# Nanobody Substitutions Against Heat Shock Protein 15

The target is heat shock protein 15 from Bacteroidota.

Target sequence: MRLDKFLWSVRLFKTRSIATDECKKSRVKVNGLIAKPSKEINNSDIIEIKYHLYTKTIRIIAIPTQRISAKLVNDFILDITPVEEYAKLDMIRENTSTYKPKWKGRPTKKDRRNIDEFFTNLPKN

Starting nanobody, numbered sequentially along the chain: QVQLQESGGGLVQAGGSLRLSCAVSGIIFKDLFLYWYRQAPGKQRELVAIITKGGTIQYADSAKGRFTISRDNTKNTVYLQMDNLKPEDTAVYYCNALNYYGEYWGQGTQVTVSS

The two are predicted to dock like this:
């Protein structure tokens, strides 16, 4: 399966076009190397996704045949992002008066996805 | 210490059946993503089947319709039921487990299918 289709299929990006564009912008690595949208992915591959404020790291558990429902995502990817990356988001919240944390301590996987969607939609400076 | 111990391999006639077992200790079994791989002499190790902690199952094309992966969380064991065995199924079969902290391999069990 192509990298861009996989990223869309496991709901890491909202659309295939967004997934393709993020790969073209050199924001996605497979096993430590910047990867083209057409890169063939395999089980156990490690994918790094550079968002505006942090880098998400996932391991591939299984490769879906089609876009999967949100409740199945955790059967296909494992989030192995270092805790320090999520700590960057906490420091940004503490430094901005317009954003208040929804949680204390370690964020849930749902909270991390909501954060990613929020920051993915922020304007570039 | 995490241990994965395969059993149930052996010699079987073509068309026969075997059930492989992999007993897991030293780790929380219900949190594992579980895999069977095989490696024939002179060939690369290949995926046979996946069963996730959420119950999602996938098979390689070579295994579809003949092999069945299952797990028993009360016995900390993953199984591979192999039916209608063919000589090309001859390989060392490996149990593999994955969680947040790492990846773990068993030592393998030999399966030999005679014509």
């Amino acid at each position: 399966m192509r990298l861009d289709k996989f990223l869309w299929s496991v709901r890491l990006f909202k659309t295939r076009s967004i997934a393709t564009d993020e790969c073209k912008k050199s924001r996605v690595k497979v096993n430590g190397l910047i990867a083209k949208p057409s890169k063939e992915i395999n089980n156990s591959d490690i994918i790094e996704i550079k968002y505006h404020l942090y880098t998400k790291t996932i391991r591939i558990i299984a490769i879906p045949t089609q876009r999967i429902s949100a409740k199945l995502v955790n059967d296909f990817i494992l989030d192995i992002t270092p805790v320090e990356e999520y700590a960057k988001l906490d420091m940004i919240r503490e430094n901005t008066s317009t954003y208040k944390p929804k949680w204390k301590g370690r964020p849930t996987k749902k909270d991390r996805r909501n954060i990613d969607e929020f920051f993915t939609n922020l304007p570039k400076n | 210490q995490v241990q994965l111990q395969e059993s149930g391999g052996g010699l079987v006639q073509a068309g026969g059946s075997l059930r492989l077992s992999c007993a897991v200790s030293g780790i929380i079994f219900k949190d594992l993503f579980l895999y069977w791989y095989r490696q024939a002499p002179g060939k690369q190790r290949e995926l046979v089947a996946i069963i996730t902690k959420g119950g999602t199952i996938q098979y390689a094309d070579s295994a579809k319709g003949r092999f069945t992966i299952s797990r028993d969380n009360t016995k900390n064991t993953v199984y591979l039921q192999m039916d209608n065995l063919k000589p090309e199924d001859t390989a060392v079969y490996y149990c593999n487990a994955l969680n947040y902290y790492g990846e773990y391999w068993g030592q393998g069990t030999q399966v030999t299918v005679s014509s």

All structures and outcomes here come from computer prediction, and none has been checked by experiment.

## 1. Tryptophan in place of Tyr35

The starting nanobody serves as the first template. Its Tyr35, in CDR1, forms a hydrogen bond with the backbone of Ile61, a loop residue of the target. Tryptophan here is computed to be strongly unfavorable. The mutant cannot be placed reliably on the target, so its contacts are unknown, but the double ring may be too bulky for the space. Tyr35 stays.

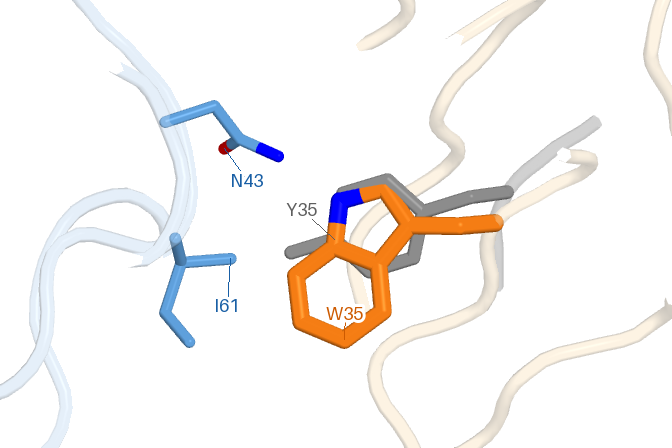
Tryptophan in place of Tyr35 near target Asn43 and Ile61, with the old side chain in gray, the new one in orange and target residues in blue. The close-ups each come from a single predicted structure, whose polar contacts are dashed; a bond that most other predictions lack is treated as absent in the text.

## 2. Asparagine in place of Thr52

Thr52, in CDR2, rests against Asp75 in a target helix and hydrogen-bonds to it. The asparagine mutant scores about level with the template and is not adopted.

Asn52 bonds to the backbone of Asp75, and the nanobody shifts. Its Leu98 reaches target Ser44, while hydrogen bonds from its Gly54 to Asp75 and from its Gln58 to target Ile63 disappear. The gains and losses may roughly cancel.

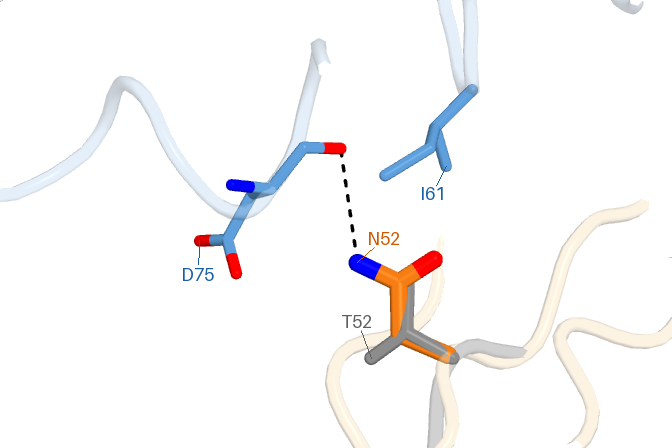
Asparagine in place of Thr52 near target Ile61 and Asp75, with the old binder laid onto the new pose.

## 3. Phenylalanine in place of Tyr100

In CDR3, Tyr100 lies against the target's Ile80. Removing its hydroxyl to give phenylalanine leaves predicted binding essentially unchanged. The ring still meets Ile80, which suggests that the hydroxyl adds little to this nonpolar contact. The template keeps its tyrosine.

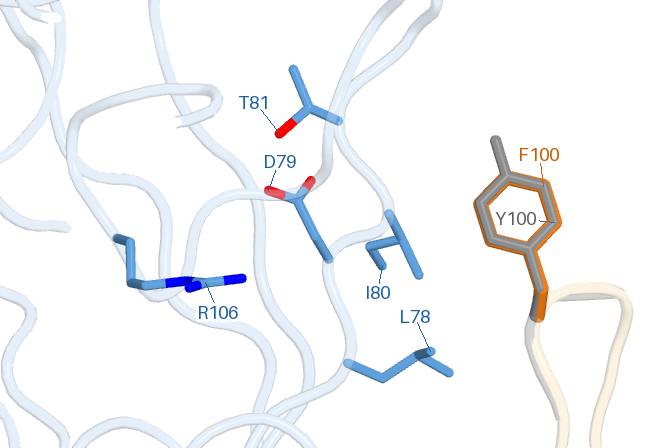
Phenylalanine in place of Tyr100, with target Leu78, Asp79, Ile80, Thr81 and Arg106.

## 4. Glutamine in place of Ile50

Ile50 of CDR2 makes a hydrophobic contact with Ala62 in a target loop. With glutamine, the nanobody is a poorer predicted binder, so isoleucine remains. No dependable model of the complex emerges. An alanine methyl group offers an amide nothing to bond with, and burying a polar group there would probably be costly.

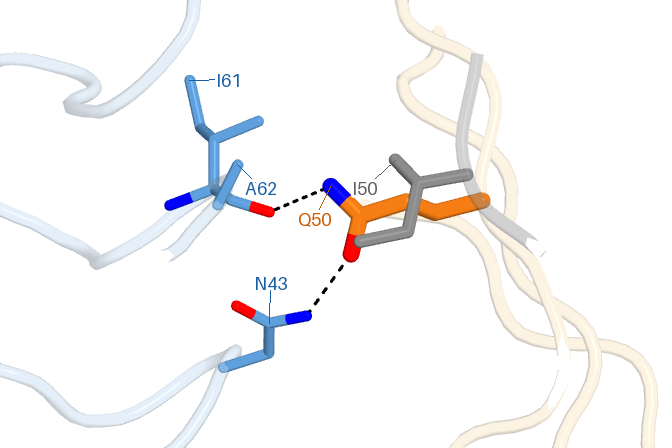
Glutamine in place of Ile50 beside target Asn43, Ile61 and Ala62.

## 5. Lysine in place of Gln58

The CDR2 residue Gln58 hydrogen-bonds to the backbone of target Ile63. The lysine mutant scores far below the template and is discarded. Its position on the target is uncertain. Glutamine's neutral amide can both donate and accept hydrogen bonds, whereas lysine is longer, charged and only a donor, so it may be unable to reproduce the backbone contact.

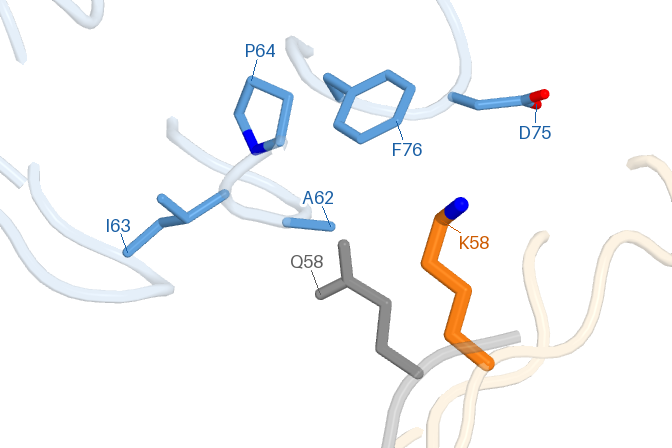
Lysine in place of Gln58, shown with target Ala62, Ile63, Pro64, Asp75 and Phe76.

## 6. Histidine in place of Phe33

Phe33, in CDR1, leans on the target's Ile61. Histidine is computed to be favorable, and this mutant becomes the template.

His33 touches the same isoleucine, so the contacts alone do not explain the gain. Histidine preserves a flat aromatic ring while being smaller and more polar, which might suit the surroundings better.

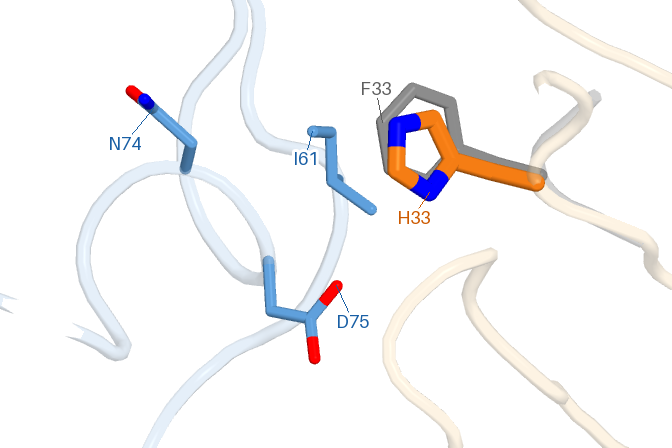
Histidine in place of Phe33, with target Ile61, Asn74 and Asp75.

## 7. Aspartate in place of Glu103

Glu103 of CDR3 forms a salt bridge with Arg59, on a target strand. Shortening it to aspartate makes no appreciable difference to the prediction. Asp103 holds the salt bridge and also nestles against the arginine, so the negative charge seems to work at either length. Glu103 is retained.

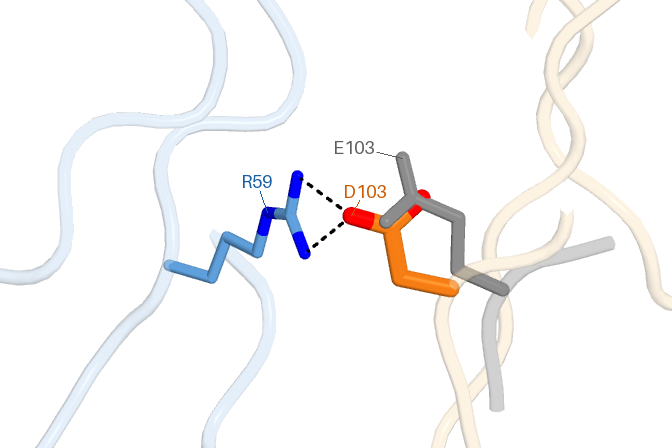
Aspartate in place of Glu103 next to target Arg59.

## 8. Tyrosine in place of Gly54

Gly54, in CDR2, has no side chain and uses its backbone to hydrogen-bond to target Asp75. The tyrosine mutant scores below the template and is set aside.

The new ring contacts target Asn74, and the nanobody's Tyr35 now presses on target Ile61. However, the bond to Asp75 is gone, as is the one from nanobody Gln58 to target Ile63. Adding a side chain may disturb a loop shape that glycine adopts easily.

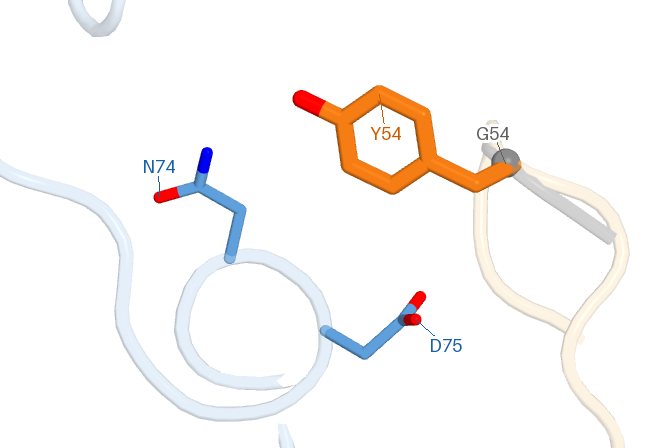
Tyrosine in place of Gly54 near target Asn74 and Asp75, with the old binder superimposed on the new pose.

## 9. Leucine in place of Gly54

Leucine puts a branched, nonpolar side chain on the same glycine, whose backbone bonds to target Asp75. The result is a poorer predicted binder, and Gly54 stays. Leu54 touches Asp75 without the hydrogen bond. A hydrocarbon is a poor partner for a carboxylate, and the loop may again miss glycine's flexibility.

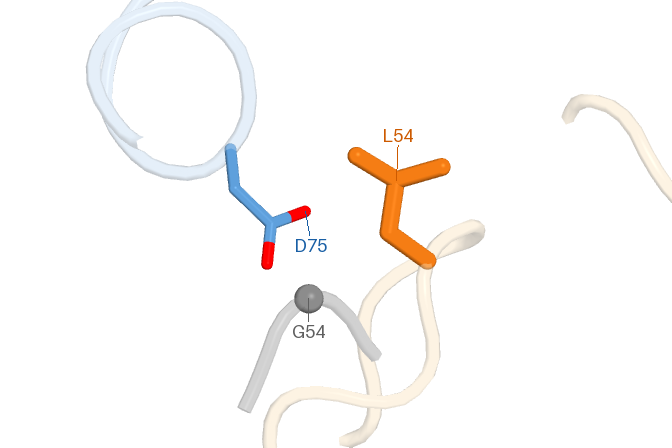
Leucine in place of Gly54 beside target Asp75.

## 10. Phenylalanine in place of Tyr35

Phenylalanine strips the hydroxyl from Tyr35, the CDR1 residue that hydrogen-bonds to the backbone of target Ile61. This mutant scores above the template and replaces it, carrying His33 along.

Phe35 makes a nonpolar contact with Ile61, and the nanobody's framework Tyr37 gains a hydrogen bond to target Asn43. Taken with the tryptophan result, this suggests a tight space in which a smaller ring lets the surfaces settle together. Giving up a hydrogen bond can pay if the overall fit improves.

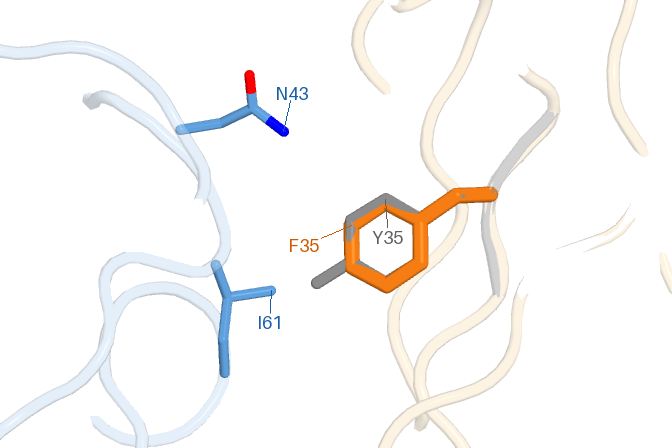
Phenylalanine in place of Tyr35 near target Asn43 and Ile61, with the old binder overlaid on the new pose.

## 11. Serine in place of Thr52

Thr52 both touches and hydrogen-bonds to target Asp75, and serine keeps its hydroxyl while dropping its methyl group. The substitution is computed to be unfavorable, so threonine remains.

Ser52 preserves both interactions. The nanobody shifts, bringing its Leu47 against target Asn43 and its Ile50 against target Ile61. These contacts give no obvious reason for the decline, though the smaller side chain may steady the loop less well than threonine or asparagine.

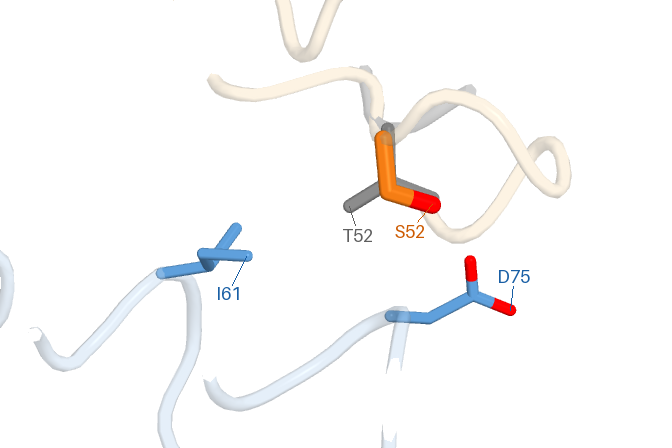
Serine in place of Thr52, with target Ile61 and Asp75.

## 12. Serine in place of Gly54

Serine adds a small polar side chain where the backbone of Gly54 bonds to target Asp75. It scores below the template and is not kept.

Ser54 makes its own hydrogen bond to Asp75, but the nanobody's nearby Thr56 loses touch with target Phe76. Aromatic, aliphatic and small polar replacements have all fallen short, which points to a need for glycine's compactness or backbone freedom.

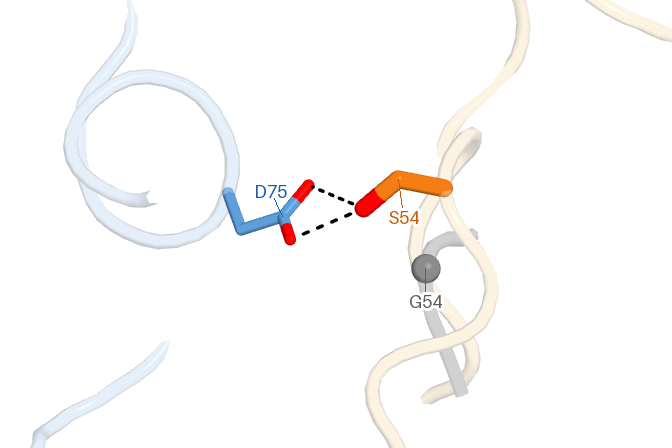
Serine in place of Gly54 next to target Asp75.

## 13. Methionine in place of Thr56

Thr56 of CDR2 hydrogen-bonds to Asp75 and sits against both Asp75 and Phe76 in the target helix. Methionine gives a better predicted binder and joins His33 and Phe35 in the template.

Met56 contacts both helix residues without the hydrogen bond. The nanobody's Gly54 also loses its bond to Asp75, while its framework Leu47 meets target Asn43. A flexible, sulfur-containing side chain pairs well with aromatic rings, so a better fit against Phe76 plausibly outweighs the polar losses.

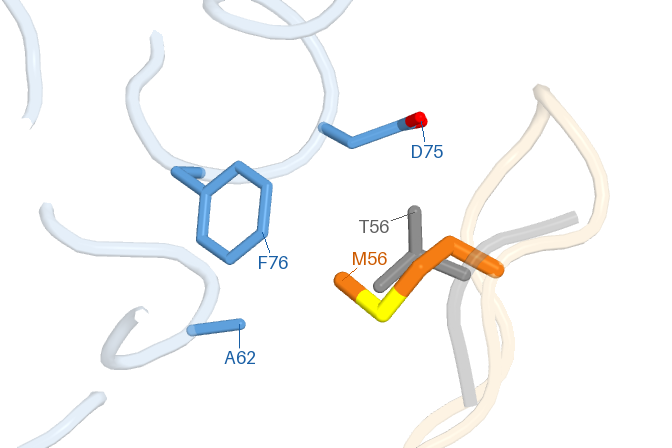
Methionine in place of Thr56, with target Ala62, Asp75 and Phe76.

## 14. Tyrosine in place of Gln58

Tyrosine puts a large ring where Gln58 hydrogen-bonds to the backbone of target Ile63. The substitution is computed to be highly unfavorable, and glutamine stays. As with lysine, the prediction does not settle on a trustworthy arrangement. Both replacements can donate a hydrogen bond, so the site probably depends on the particular reach and geometry of the amide.

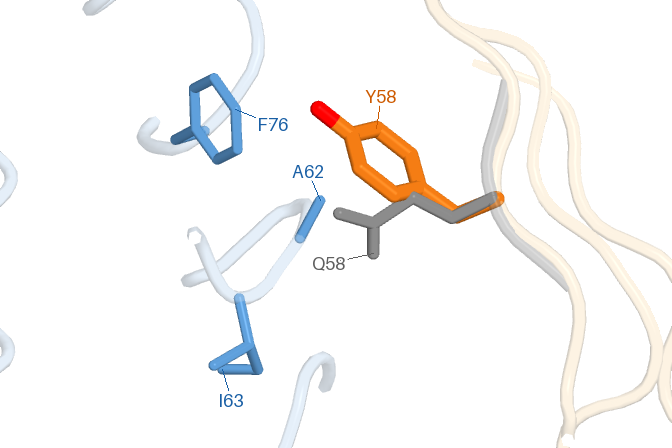
Tyrosine in place of Gln58 near target Ala62, Ile63 and Phe76, with the mutant laid onto the earlier design's pose.

## 15. Aspartate in place of Met56

Met56 rests on target Asp75 and Phe76. With aspartate there, the mutant falls far below the template in score and is rejected. No reliable complex is obtained. A short, negatively charged side chain would be expected to repel Asp75 while offering Phe76 little nonpolar surface.

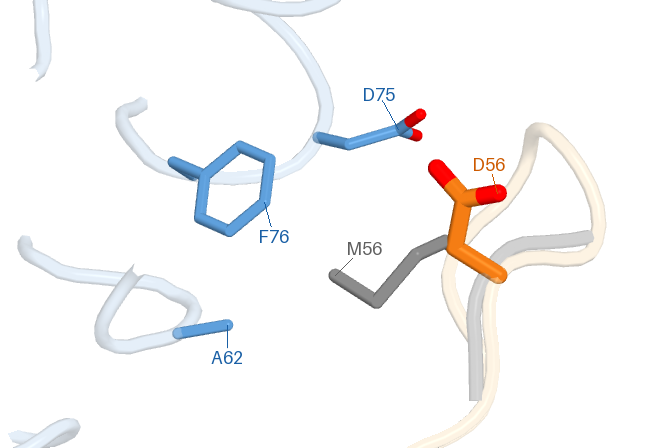
Aspartate in place of Met56 near target Ala62, Asp75 and Phe76, with the mutant superimposed on the earlier design's pose.

## 16. Threonine in place of Tyr100

Threonine removes the ring that Tyr100 lays against target Ile80. The outcome is computed to be about neutral, and the template is unchanged. The nanobody shifts, and Thr100 only grazes target Leu78 and Asp79. Since phenylalanine was also tolerated, this position appears to contribute little that a small adjustment cannot replace.

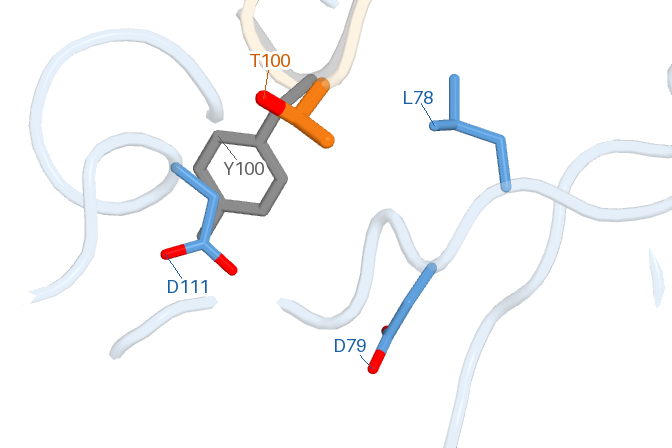
Threonine in place of Tyr100, with target Leu78, Asp79 and Asp111 and the old binder laid onto the new pose.

## 17. Arginine in place of Thr52

Arginine brings length and positive charge to the spot where Thr52 touches and hydrogen-bonds to target Asp75. The mutant is a much poorer predicted binder and is dropped.

The nanobody docks differently, with Arg52 against target Leu78 and no salt bridge to Asp75. The side chain is probably too long for the original site. Opposite charges help only if there is room for them to meet.

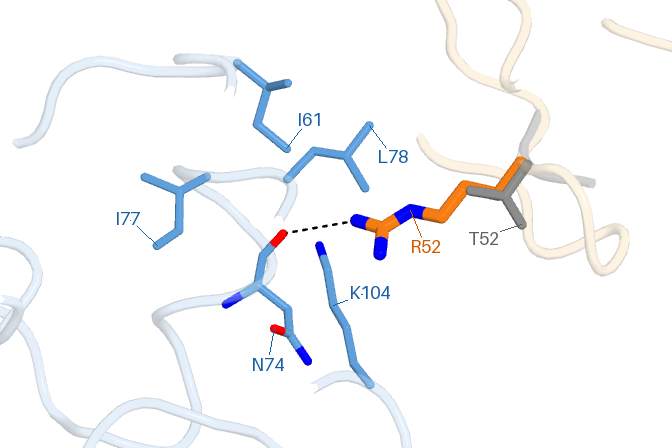
Arginine in place of Thr52 among target Ile61, Asn74, Ile77, Leu78 and Lys104, with the old binder overlaid on the new pose.

## 18. Lysine in place of Met56

Lysine is long and flexible like Met56, which contacts target Asp75 and Phe76, but it ends in a positive charge. It scores far below the template, so methionine is retained. The model leaves the binding arrangement unresolved. With both charges faring badly, the likeliest reading is that this position needs an uncharged side chain beside Phe76, despite the nearby aspartate.

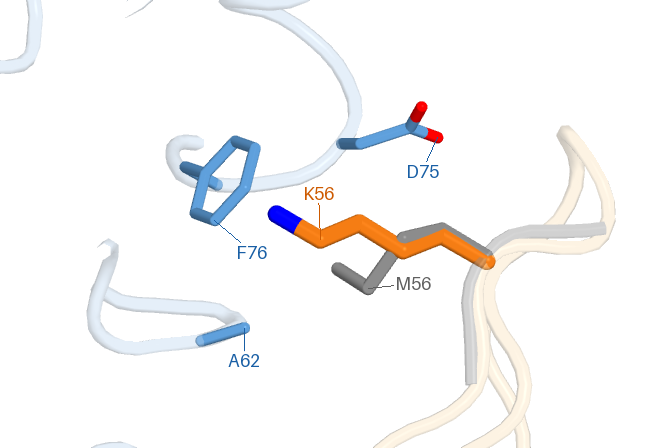
Lysine in place of Met56 near target Ala62, Asp75 and Phe76, with the mutant placed on the earlier design's pose.

## 19. Leucine in place of His33

His33 lies against target Ile61, and leucine exchanges its ring for a branched hydrocarbon. This is computed to be very unfavorable, and histidine stays. The mutant has no convincing placement on the target. Both phenylalanine and histidine supported a complex, so a flat ring may matter more here than hydrophobicity alone.

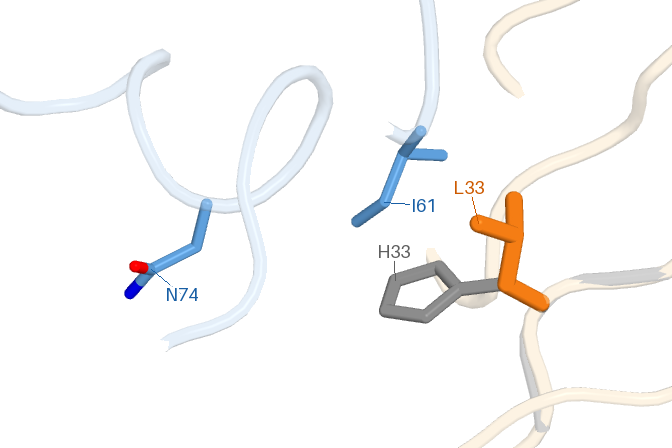
Leucine in place of His33 near target Ile61 and Asn74, with the mutant laid onto the earlier design's pose.

## The resulting nanobody

The best design is the template from mutant 13, with histidine in place of Phe33, phenylalanine in place of Tyr35 and methionine in place of Thr56. It is a far better predicted binder than the starting nanobody, although its modelled interface is only moderately certain.

Final sequence: QVQLQESGGGLVQAGGSLRLSCAVSGIIFKDLHLFWYRQAPGKQRELVAIITKGGMIQYADSAKGRFTISRDNTKNTVYLQMDNLKPEDTAVYYCNALNYYGEYWGQGTQVTVSS

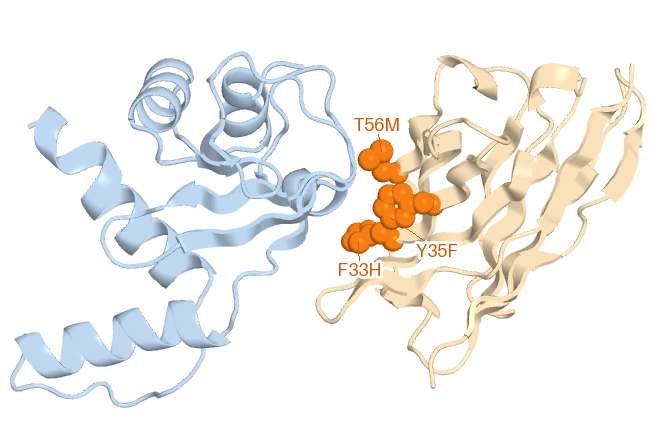
The whole final complex, with the target in pale blue, the nanobody in pale orange and the side chains that differ from the start as orange spheres.

## What this target wants from a binder

Along the target loop from Ile61 to Ile63, the predictions favor closely fitted side chains on the nanobody. Ile61 is best served by compact rings, His33 and Phe35, with leucine at 33 and tryptophan at 35 to be avoided. Nonpolar Ile50 covers Ile61 and Ala62 and is preferred to glutamine. Gln58 supplies an amide to the Ile63 backbone that neither lysine nor tyrosine replaces.

At the target's Asp75 and Phe76, the predictions favor uncharged CDR2 residues: a modest polar side chain at 52 (threonine, with asparagine comparable), glycine at 54 and methionine at 56. Serine at 52 and every side chain tried at 54 are disfavored. Placing a charge near Asp75, whether arginine at 52 or aspartate or lysine at 56, is especially costly in the models.

CDR3 appears more forgiving. Either acidic residue at 103 pairs with target Arg59, and position 100 accepts tyrosine, phenylalanine or threonine. The nanobody's Leu98 touches target Arg59 and Leu78, and its Tyr37 and Leu47 meet target Asn43, but these were never varied. Overall, the predictions favor a good match in shape over simply adding bulk, charge or hydrogen bonds.